Client: The target is a SAM-dependent methyltransferase from Candidatus Fimimonas, possibly just one domain: MTKMLSLRLNRIIAALPRCETLADVGCDHGLVGIAALQKGVAQQVIFTDISLPSLQKAKQNCPQQLQSRASFVCGNGLGNVQCDCAVIAGMGGLEIVHILDGCALPDKLVLQPMRNSVQVRQRLIRDYEITLDEKFFDGKFYDLITAQAKRGGSVLTPDELTFGRTNLLRPSEDFVTFLRKELSLCDKILQDCNDQAVLQRRRETARVLNMIQEEKL

The starting minibinder is: DEEQYIYLLKFGRVDRDKLEKFLKRGGKKFLNALSEFIDEDDEDYQEIKEAIDNGDYEKAADLIIEYFQR

Modelled complex:
Amino acid sequence: MTKMLSLRLNRIIAALPRCETLADVGCDHGLVGIAALQKGVAQQVIFTDISLPSLQKAKQNCPQQLQSRASFVCGNGLGNVQCDCAVIAGMGGLEIVHILDGCALPDKLVLQPMRNSVQVRQRLIRDYEITLDEKFFDGKFYDLITAQAKRGGSVLTPDELTFGRTNLLRPSEDFVTFLRKELSLCDKILQDCNDQAVLQRRRETARVLNMIQEEKL
Amino acid sequence: DEEQYIYLLKFGRVDRDKLEKFLKRGGKKFLNALSEFIDEDDEDYQEIKEAIDNGDYEKAADLIIEYFQR
């Protein structure tokens, strides 16, 4: 059954902590929340999505024996949902930040931003410690970020905000490949365009690649 | 080229006139480059593709810019 799910979805599901109530925010067809119920990781799942058709699909996909542990709420974000963990995946990072600013913050988060991960990290460290921050490849590069509530928040360096602390401490082959592609694209752009943001990104990327190569010596 | 322009969108570098020119000259070429950044089964990608296929390049540009700003 798990081979029918993408690597991306499997990575998100594998990152789910044991919890009483999981909110599957922007659940689409419900695959993540359903897997949480099937594996017994969550005792209850609250599925939210702005799309009524998507929620209807999630309800249809949810096995009948699990539906007593599922709630389906049409809405944007978390609203007044009470949960000890929220998963927010397949969504832009600024949308994730907006959701977090508008709700009571859950104890644990599993986030898979499709873009703007720097802004997600910046938002998280105000109230959370990031516990996993990995870049991985599944046809495209994705970020998977997990976090635990922490009084007073936490601190990340500028490079950790840009690239993710896990990636810097334990760089994977996927992360190194990502950096090499970033560097190549920055170089191509800079041949024709003198953009300061691209110059800065090239400098950051090259520095991190050199650090990784030196650490492996 | 199209991949380079899309990369600049990730930094908030929006040049709407240039984007519309890319779309008008070769919407399929732009869509191929975009597929490196957005899954083809993504609803946002399909909405962008539909706008390009219909020749609505103003709508396509709006959708692309909005996507990267979220």

Where does it sit?

Consultant: Its first helix lies against the target's helical E182, L185 and I189, near R201. Its middle meets target K140, and its C-terminal end reaches the target's R115, N116 and G93 to E95. All structures here are computed, and every outcome comes from comparing predicted interfaces, with nothing measured. Each trial makes several swaps in the best binder so far, the working design.

Client: What happens with E36D/Y67R/F68L?

Consultant: It ranks far worse, and the binder cannot be placed reliably. Originally, binder Y67 rests against target R115 and hydrogen-bonds to it, while the F68 backbone bonds to target N116. An arginine at 67 may repel R115, though the other swaps could contribute.

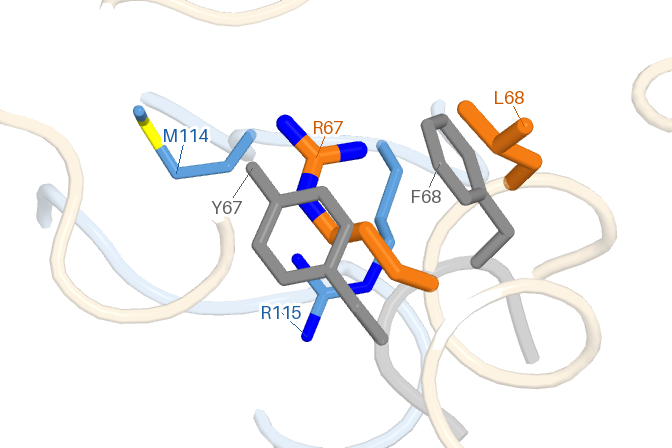
Binder swaps Y67R/F68L beside target M114 and R115, with old side chains gray, new ones orange and target residues blue. Only one of the repeated predictions is pictured each time, with dashes for its possible hydrogen bonds; the description keeps to bonds found in a majority of the models.

Client: And L8F/Q69S/R70I?

Consultant: A large predicted loss, again with no dependable pose. Binder R70 makes backbone hydrogen bonds to target G93, L94 and E95, plus a salt bridge to E95 that isoleucine cannot form. Phenylalanine might also crowd the spot where binder L8 meets target I189.

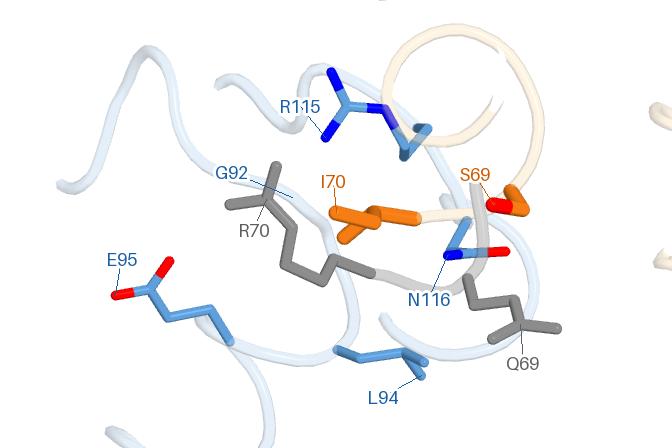
Binder swaps R70I/Q69S near target L94, E95, R115 and N116.

Client: How about Q4V/I38W/F68N?

Consultant: Predicted binding is essentially unchanged. Binder V4 sits against target K188 and I189 as glutamine does, and W38 reaches target R115, but N68 loses the backbone bond to target N116. Salt bridges appear with target K181 and E182 while the one with K140 goes, so gains and losses may cancel. The starting design stays.

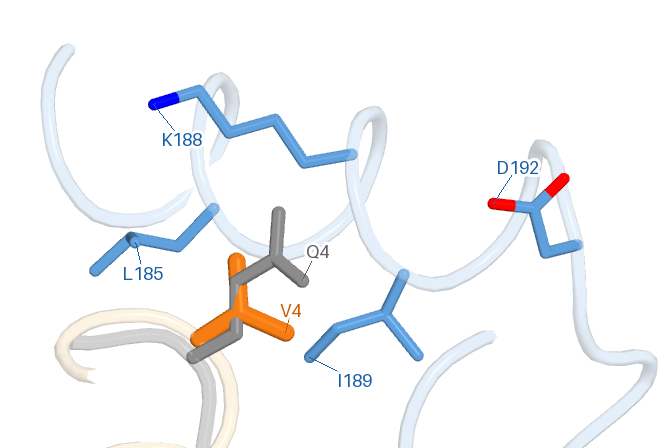
Binder swap Q4V beside target L185, K188 and I189.

Client: What does R13M/D39R/R70F do?

Consultant: It is expected to reduce affinity sharply, and its pose is uncertain. All three original side chains form salt bridges: binder R13 with target D195, D39 with target K140, and R70 with target E95. None of the replacements can, and R39 would bring a positive charge toward that lysine.

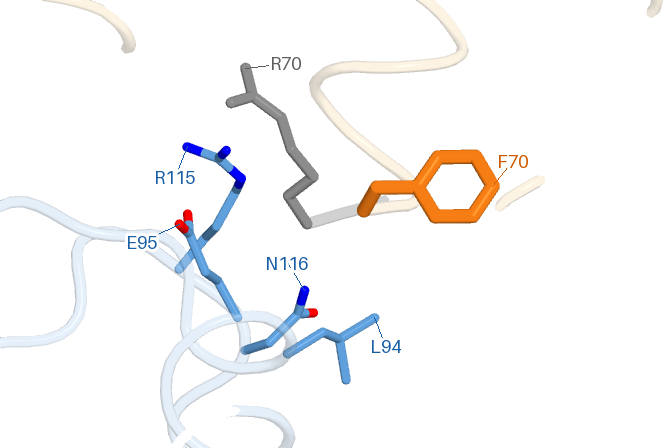
Binder swap R70F near target L94, E95 and R115.

Client: And E36D/D39F/R70H?

Consultant: That ranks worse. Binder F39 lies against target M114 and Y142, giving up aspartate's salt bridge to K140 and hydrogen bond to Y142. Binder H70 only grazes target L94, without arginine's bonds, while position 36 remains marginal. The new nonpolar contact apparently cannot repay the lost polar ones.

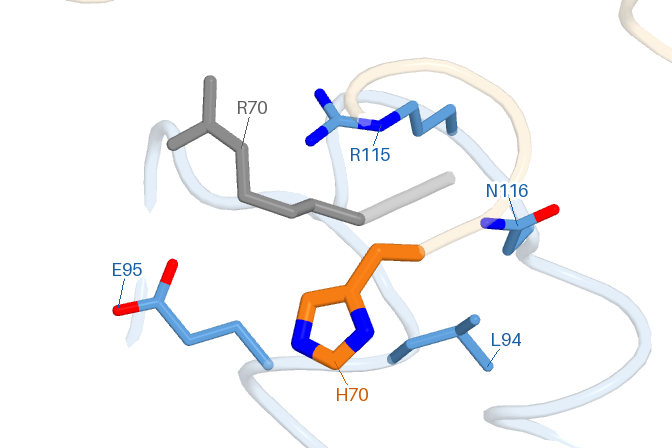
Binder swap R70H near target L94, E95 and N116.

Client: What about L8V/F11Q/Q69L?

Consultant: Predicted binding is reduced. The shorter V8 no longer reaches target I189, and Q11 has no stable contact where phenylalanine lies against target A197 and R201. Position 69 stays peripheral. The pose shifts and binder Y7 loses packing with target E182 and L185, suggesting that positions 8 and 11 help seat the first helix.

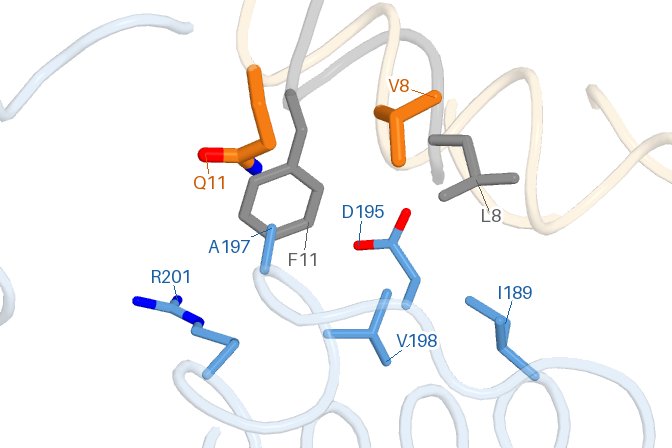
Binder swaps L8V/F11Q near target I189, A197 and R201.

Client: How does Q4N/R13D/Y67L/F68A fare?

Consultant: It gives a predicted loss. Binder D13 puts a negative charge beside target D195, turning a salt bridge into a likely repulsion. N4 keeps target I189 but loses K188, and L67 touches target R115 without tyrosine's hydrogen bonds. A68 retains the backbone bond to target N116. Binder Y7 also lets go of target E182, so there are several possible causes.

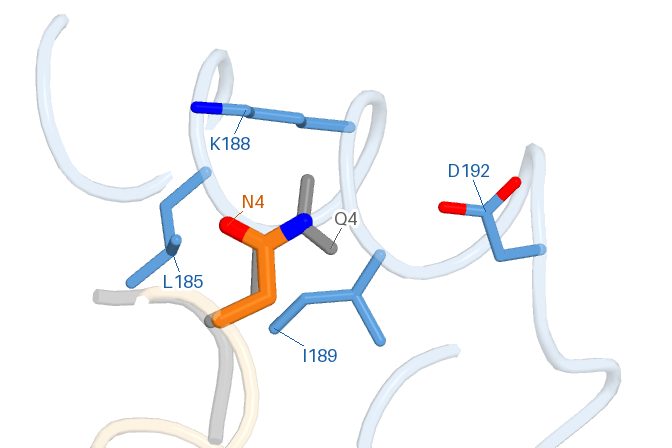
Binder swap Q4N beside target K188 and I189.

Client: And E3L/R13K/D39E?

Consultant: It ranks about the same, so nothing is carried forward. Binder L3 only brushes target L185, K13 loses the bridge to target D195, and E39 touches target K140 without aspartate's salt bridge. The pose shifts, bringing binder Q4 to target C193 and Y7 to target V198, which may compensate.

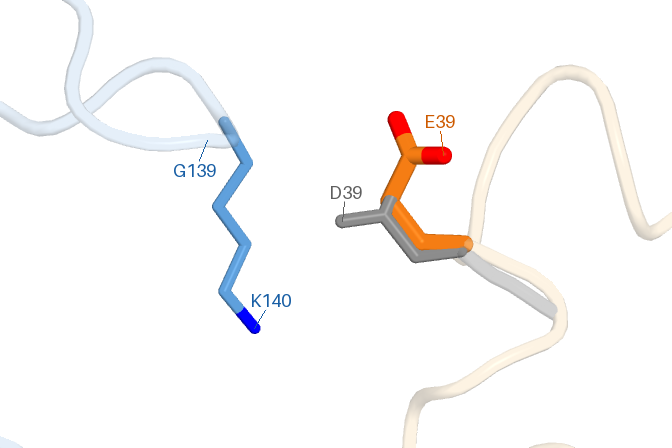
Binder swap D39E near target G139 and K140, with the old binder laid onto the new pose.

Client: What comes of K10R/Y67L/R70K?

Consultant: A large predicted gain, and this becomes the working design. Binder R10 forms a salt bridge with target E182, which lysine scarcely reaches, despite approaching the positive target R201. L67 keeps the packing and backbone bond with target R115. K70 retains the backbone bonds to target G93 through E95, loses the E95 salt bridge, adds a backbone bond to N116 and no longer brings its charge close to R115. Binder F37 now engages R115 too, and I38 bonds to target K140. A better fit around R115 is plausible, but no single swap can take the credit.

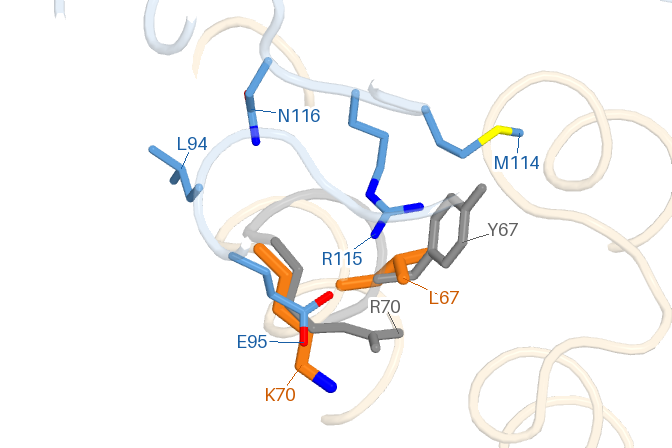
Binder swaps R70K/Y67L near target L94, E95, R115 and N116.

Client: From there, what about F11H/R13N/F37Y/I38V?

Consultant: Predicted binding is improved, and all four swaps are carried forward. Binder H11 still lies against target R201 and adds a hydrogen bond, something a phenyl ring cannot offer. Y37 preserves the contacts with target R115. N13 gives up the bridge to target D195 and V38 the backbone bond to K140, so neither seems essential.

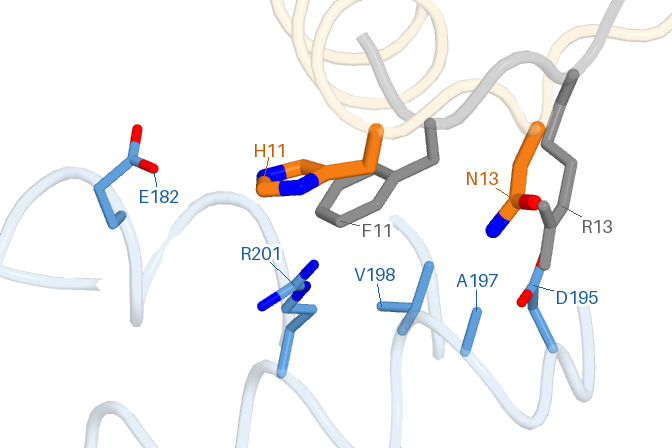
Binder swaps F11H/R13N near target D195, A197 and R201.

Client: And E3M/S35Q/E36D/L67K?

Consultant: This ranks far worse. Binder K67 loses leucine's hold on target R115, perhaps through charge repulsion, and Q35 loses the backbone bond to target K140. D36 trades a salt bridge with target K181 for one with K140, while binder D39 loses its own. Position 3 stays marginal, but the bonds from binder R10 to target E182 and H11 to target R201 disappear.

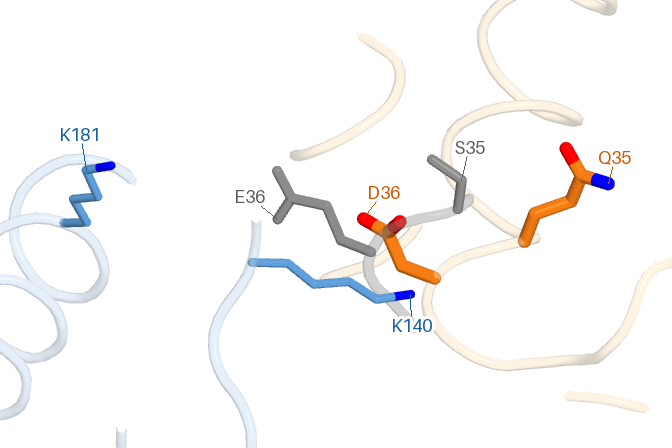
Binder swaps E36D/S35Q near target K140 and K181.

Client: What does D1K/Y7F/K70R give?

Consultant: It is expected to reduce affinity. Without its hydroxyl, the binder's ring at 7 leaves target E182, L185 and C186 for A197 and R201, and binder H11 loses its hydrogen bond. R70 keeps backbone bonds to target G93 and L94 but loses lysine's contacts with E95 and N116. Position 1 has little contact either way. Even conservative swaps seem able to unsettle this interface.

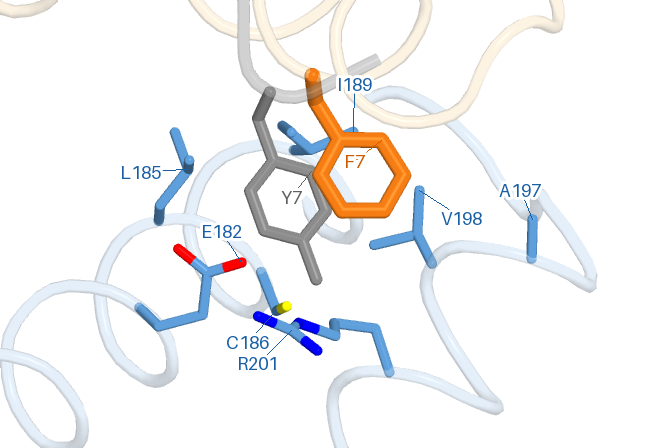
Binder swap Y7F among target E182, L185, I189 and R201.

Client: How about Y37R/L67D/K70F?

Consultant: Predicted binding is greatly reduced, with no trustworthy pose. In the working design, binder Y37 and L67 both lie against target R115. Arginine at 37 could repel it, while aspartate at 67, though opposite in charge, lacks leucine's nonpolar surface. F70 also removes the positive charge near target E95.

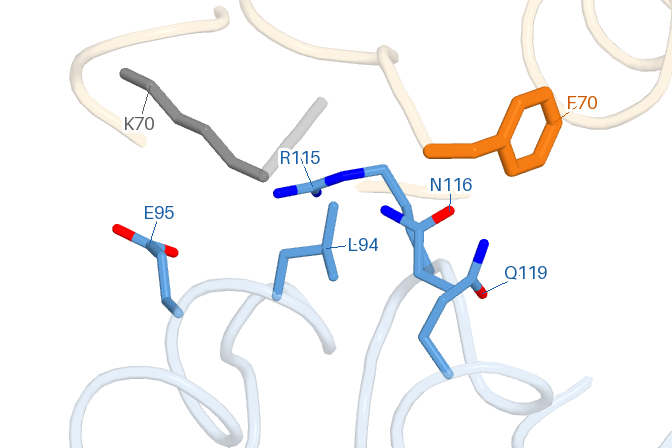
Binder swap K70F near target E95, R115 and N116, with the variant laid onto the earlier design's pose.

Client: And R25E/E36Q/E43S?

Consultant: It ranks better and becomes the working design. Binder positions 25 and 43 have no steady contact with the target before or after. Q36 only skims target G139 and K140, giving up glutamate's salt bridge to K181. Binder Y7 gains a hydrogen bond to target R201, but the contacts do not clearly explain the result.

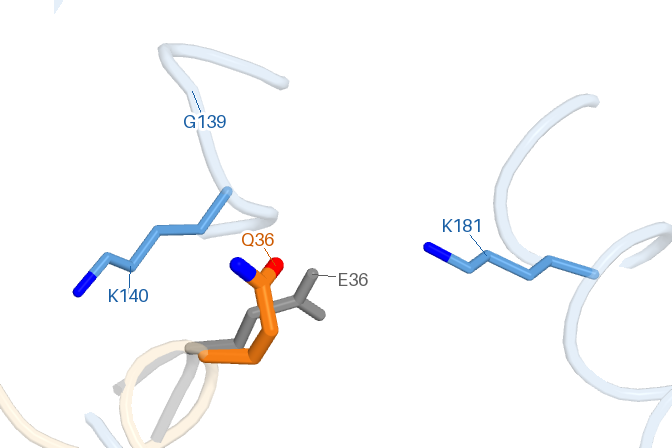
Binder swap E36Q near target G139, K140 and K181.

Client: What happens with E3R/R10Y/Y37F/L67F?

Consultant: A large predicted loss, and no pose can be trusted. Tyrosine at 10 cannot keep the salt bridge to target E182, R3 brings positive charge near target K181, and F67 may fit less well than leucine against target R115. Phenylalanine at 37 serves in an earlier working design, making it a weaker suspect.

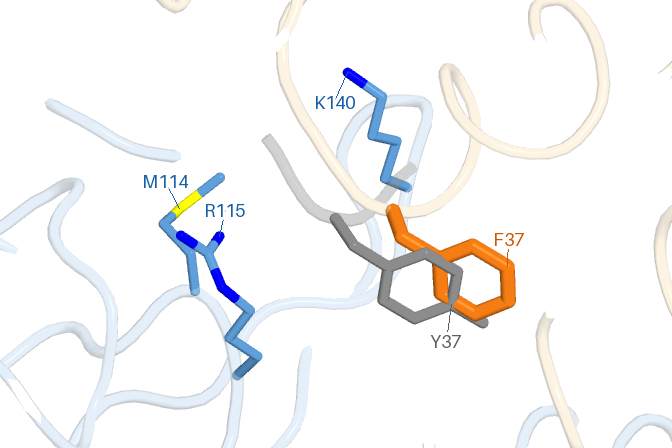
Binder swap Y37F near target M114, R115 and K140.

Client: What about L8Y/D42F/K70E?

Consultant: It ranks far worse, without a settled pose. Binder E70 would set a negative charge beside target E95, where lysine lies comfortably. Tyrosine may be too large for leucine's place against target I189, and F42 adds bulk where aspartate just brushes target G90.

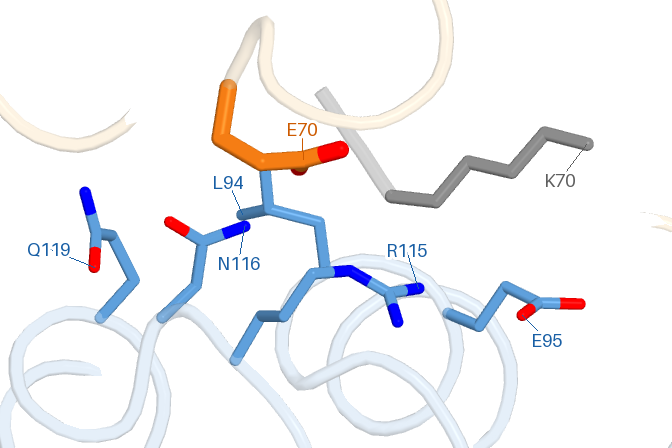
Binder swap K70E near target L94, E95 and N116, with the variant laid onto the earlier design's pose.

Client: And D39A/L67R/Q69N?

Consultant: That is expected to reduce affinity greatly, and the binder's placement is unreliable. Alanine removes binder D39's salt bridge with target K140, and R67 again would face target R115 with a like charge. Binder Q69 hardly meets the target, so its swap probably matters less.

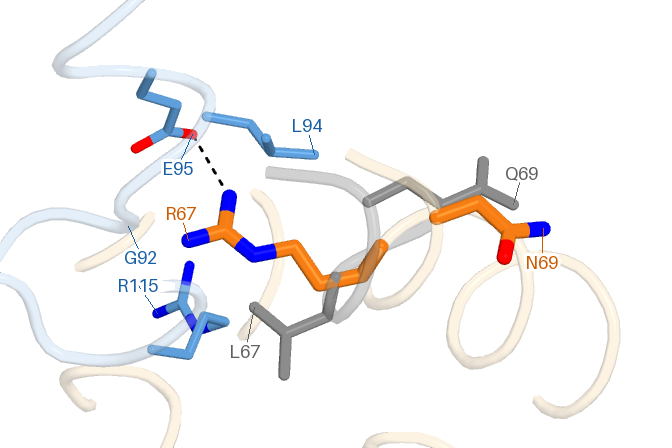
Binder swaps L67R/Q69N near target L94, E95 and R115.

Client: How does Y7W/Y37F/D39G do?

Consultant: Predicted binding is much reduced, with no credible pose. Binder Y7 fits against target E182, L185, C186 and I189 while hydrogen-bonding to R201, and the larger tryptophan may not manage both. G39 also forfeits the bridge to target K140, and F37 drops a hydroxyl near target R115.

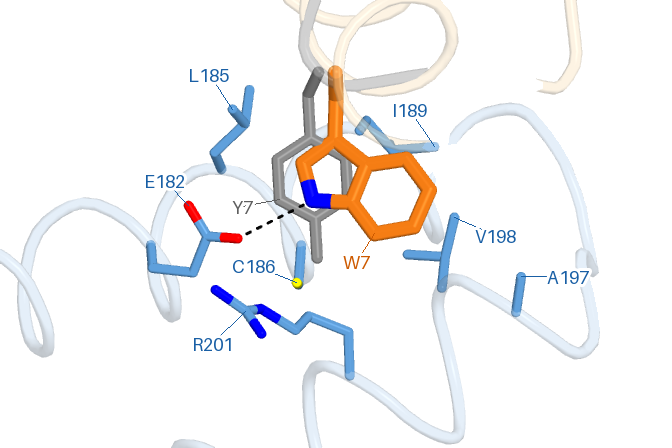
Binder swap Y7W among target E182, L185, I189 and R201.

Client: Which design comes out best overall?

Consultant: The one combining K10R/Y67L/R70K, F11H/R13N/F37Y/I38V and R25E/E36Q/E43S. It ranks far better than the start and has a confidently predicted interface, though whether it really binds is unknown.

Its sequence is: DEEQYIYLLRHGNVDRDKLEKFLKEGGKKFLNALSQYVDEDDSDYQEIKEAIDNGDYEKAADLIIELFQK

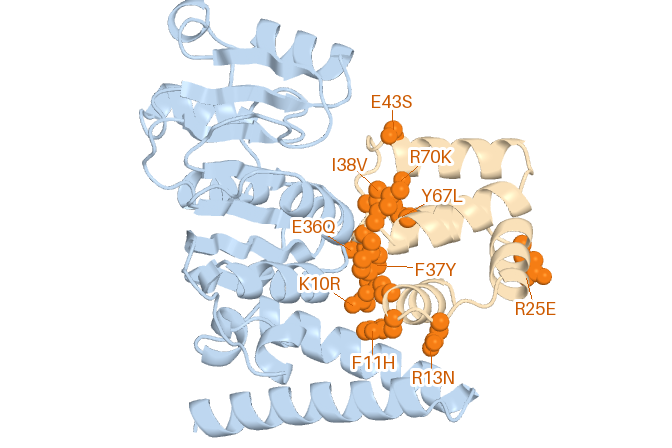
The whole final complex, with the target pale blue, the binder pale orange and side chains that differ from the start as orange spheres.

Client: So what does this target want from a binder?

Consultant: The predictions favor three contact areas, although swaps come in groups, so each preference is an inference. On the binder's first helix, they favor tyrosine at 7 and leucine at 8 against the target surface around I189, arginine at 10 to pair with target E182, and histidine at 11 to hydrogen-bond with target R201. In the middle, they favor serine at 35 and an acidic residue at 39 facing target K140.

Around target R115, they favor uncharged side chains with nonpolar surface: an aromatic ring at binder 37, leucine at 67 and phenylalanine at 68. Lysine at 70 completes that area, lying against target E95 while backbone hydrogen bonds tie it to L94 and N116.

They disfavor a charge of either sign at binder 67, a ring or an acid at 70, resizing the side chains at 7 and 8, and removing the acid at 39. Extra salt bridges are no guarantee: the best design ranks highest while doing without those to target D195, K181 and E95.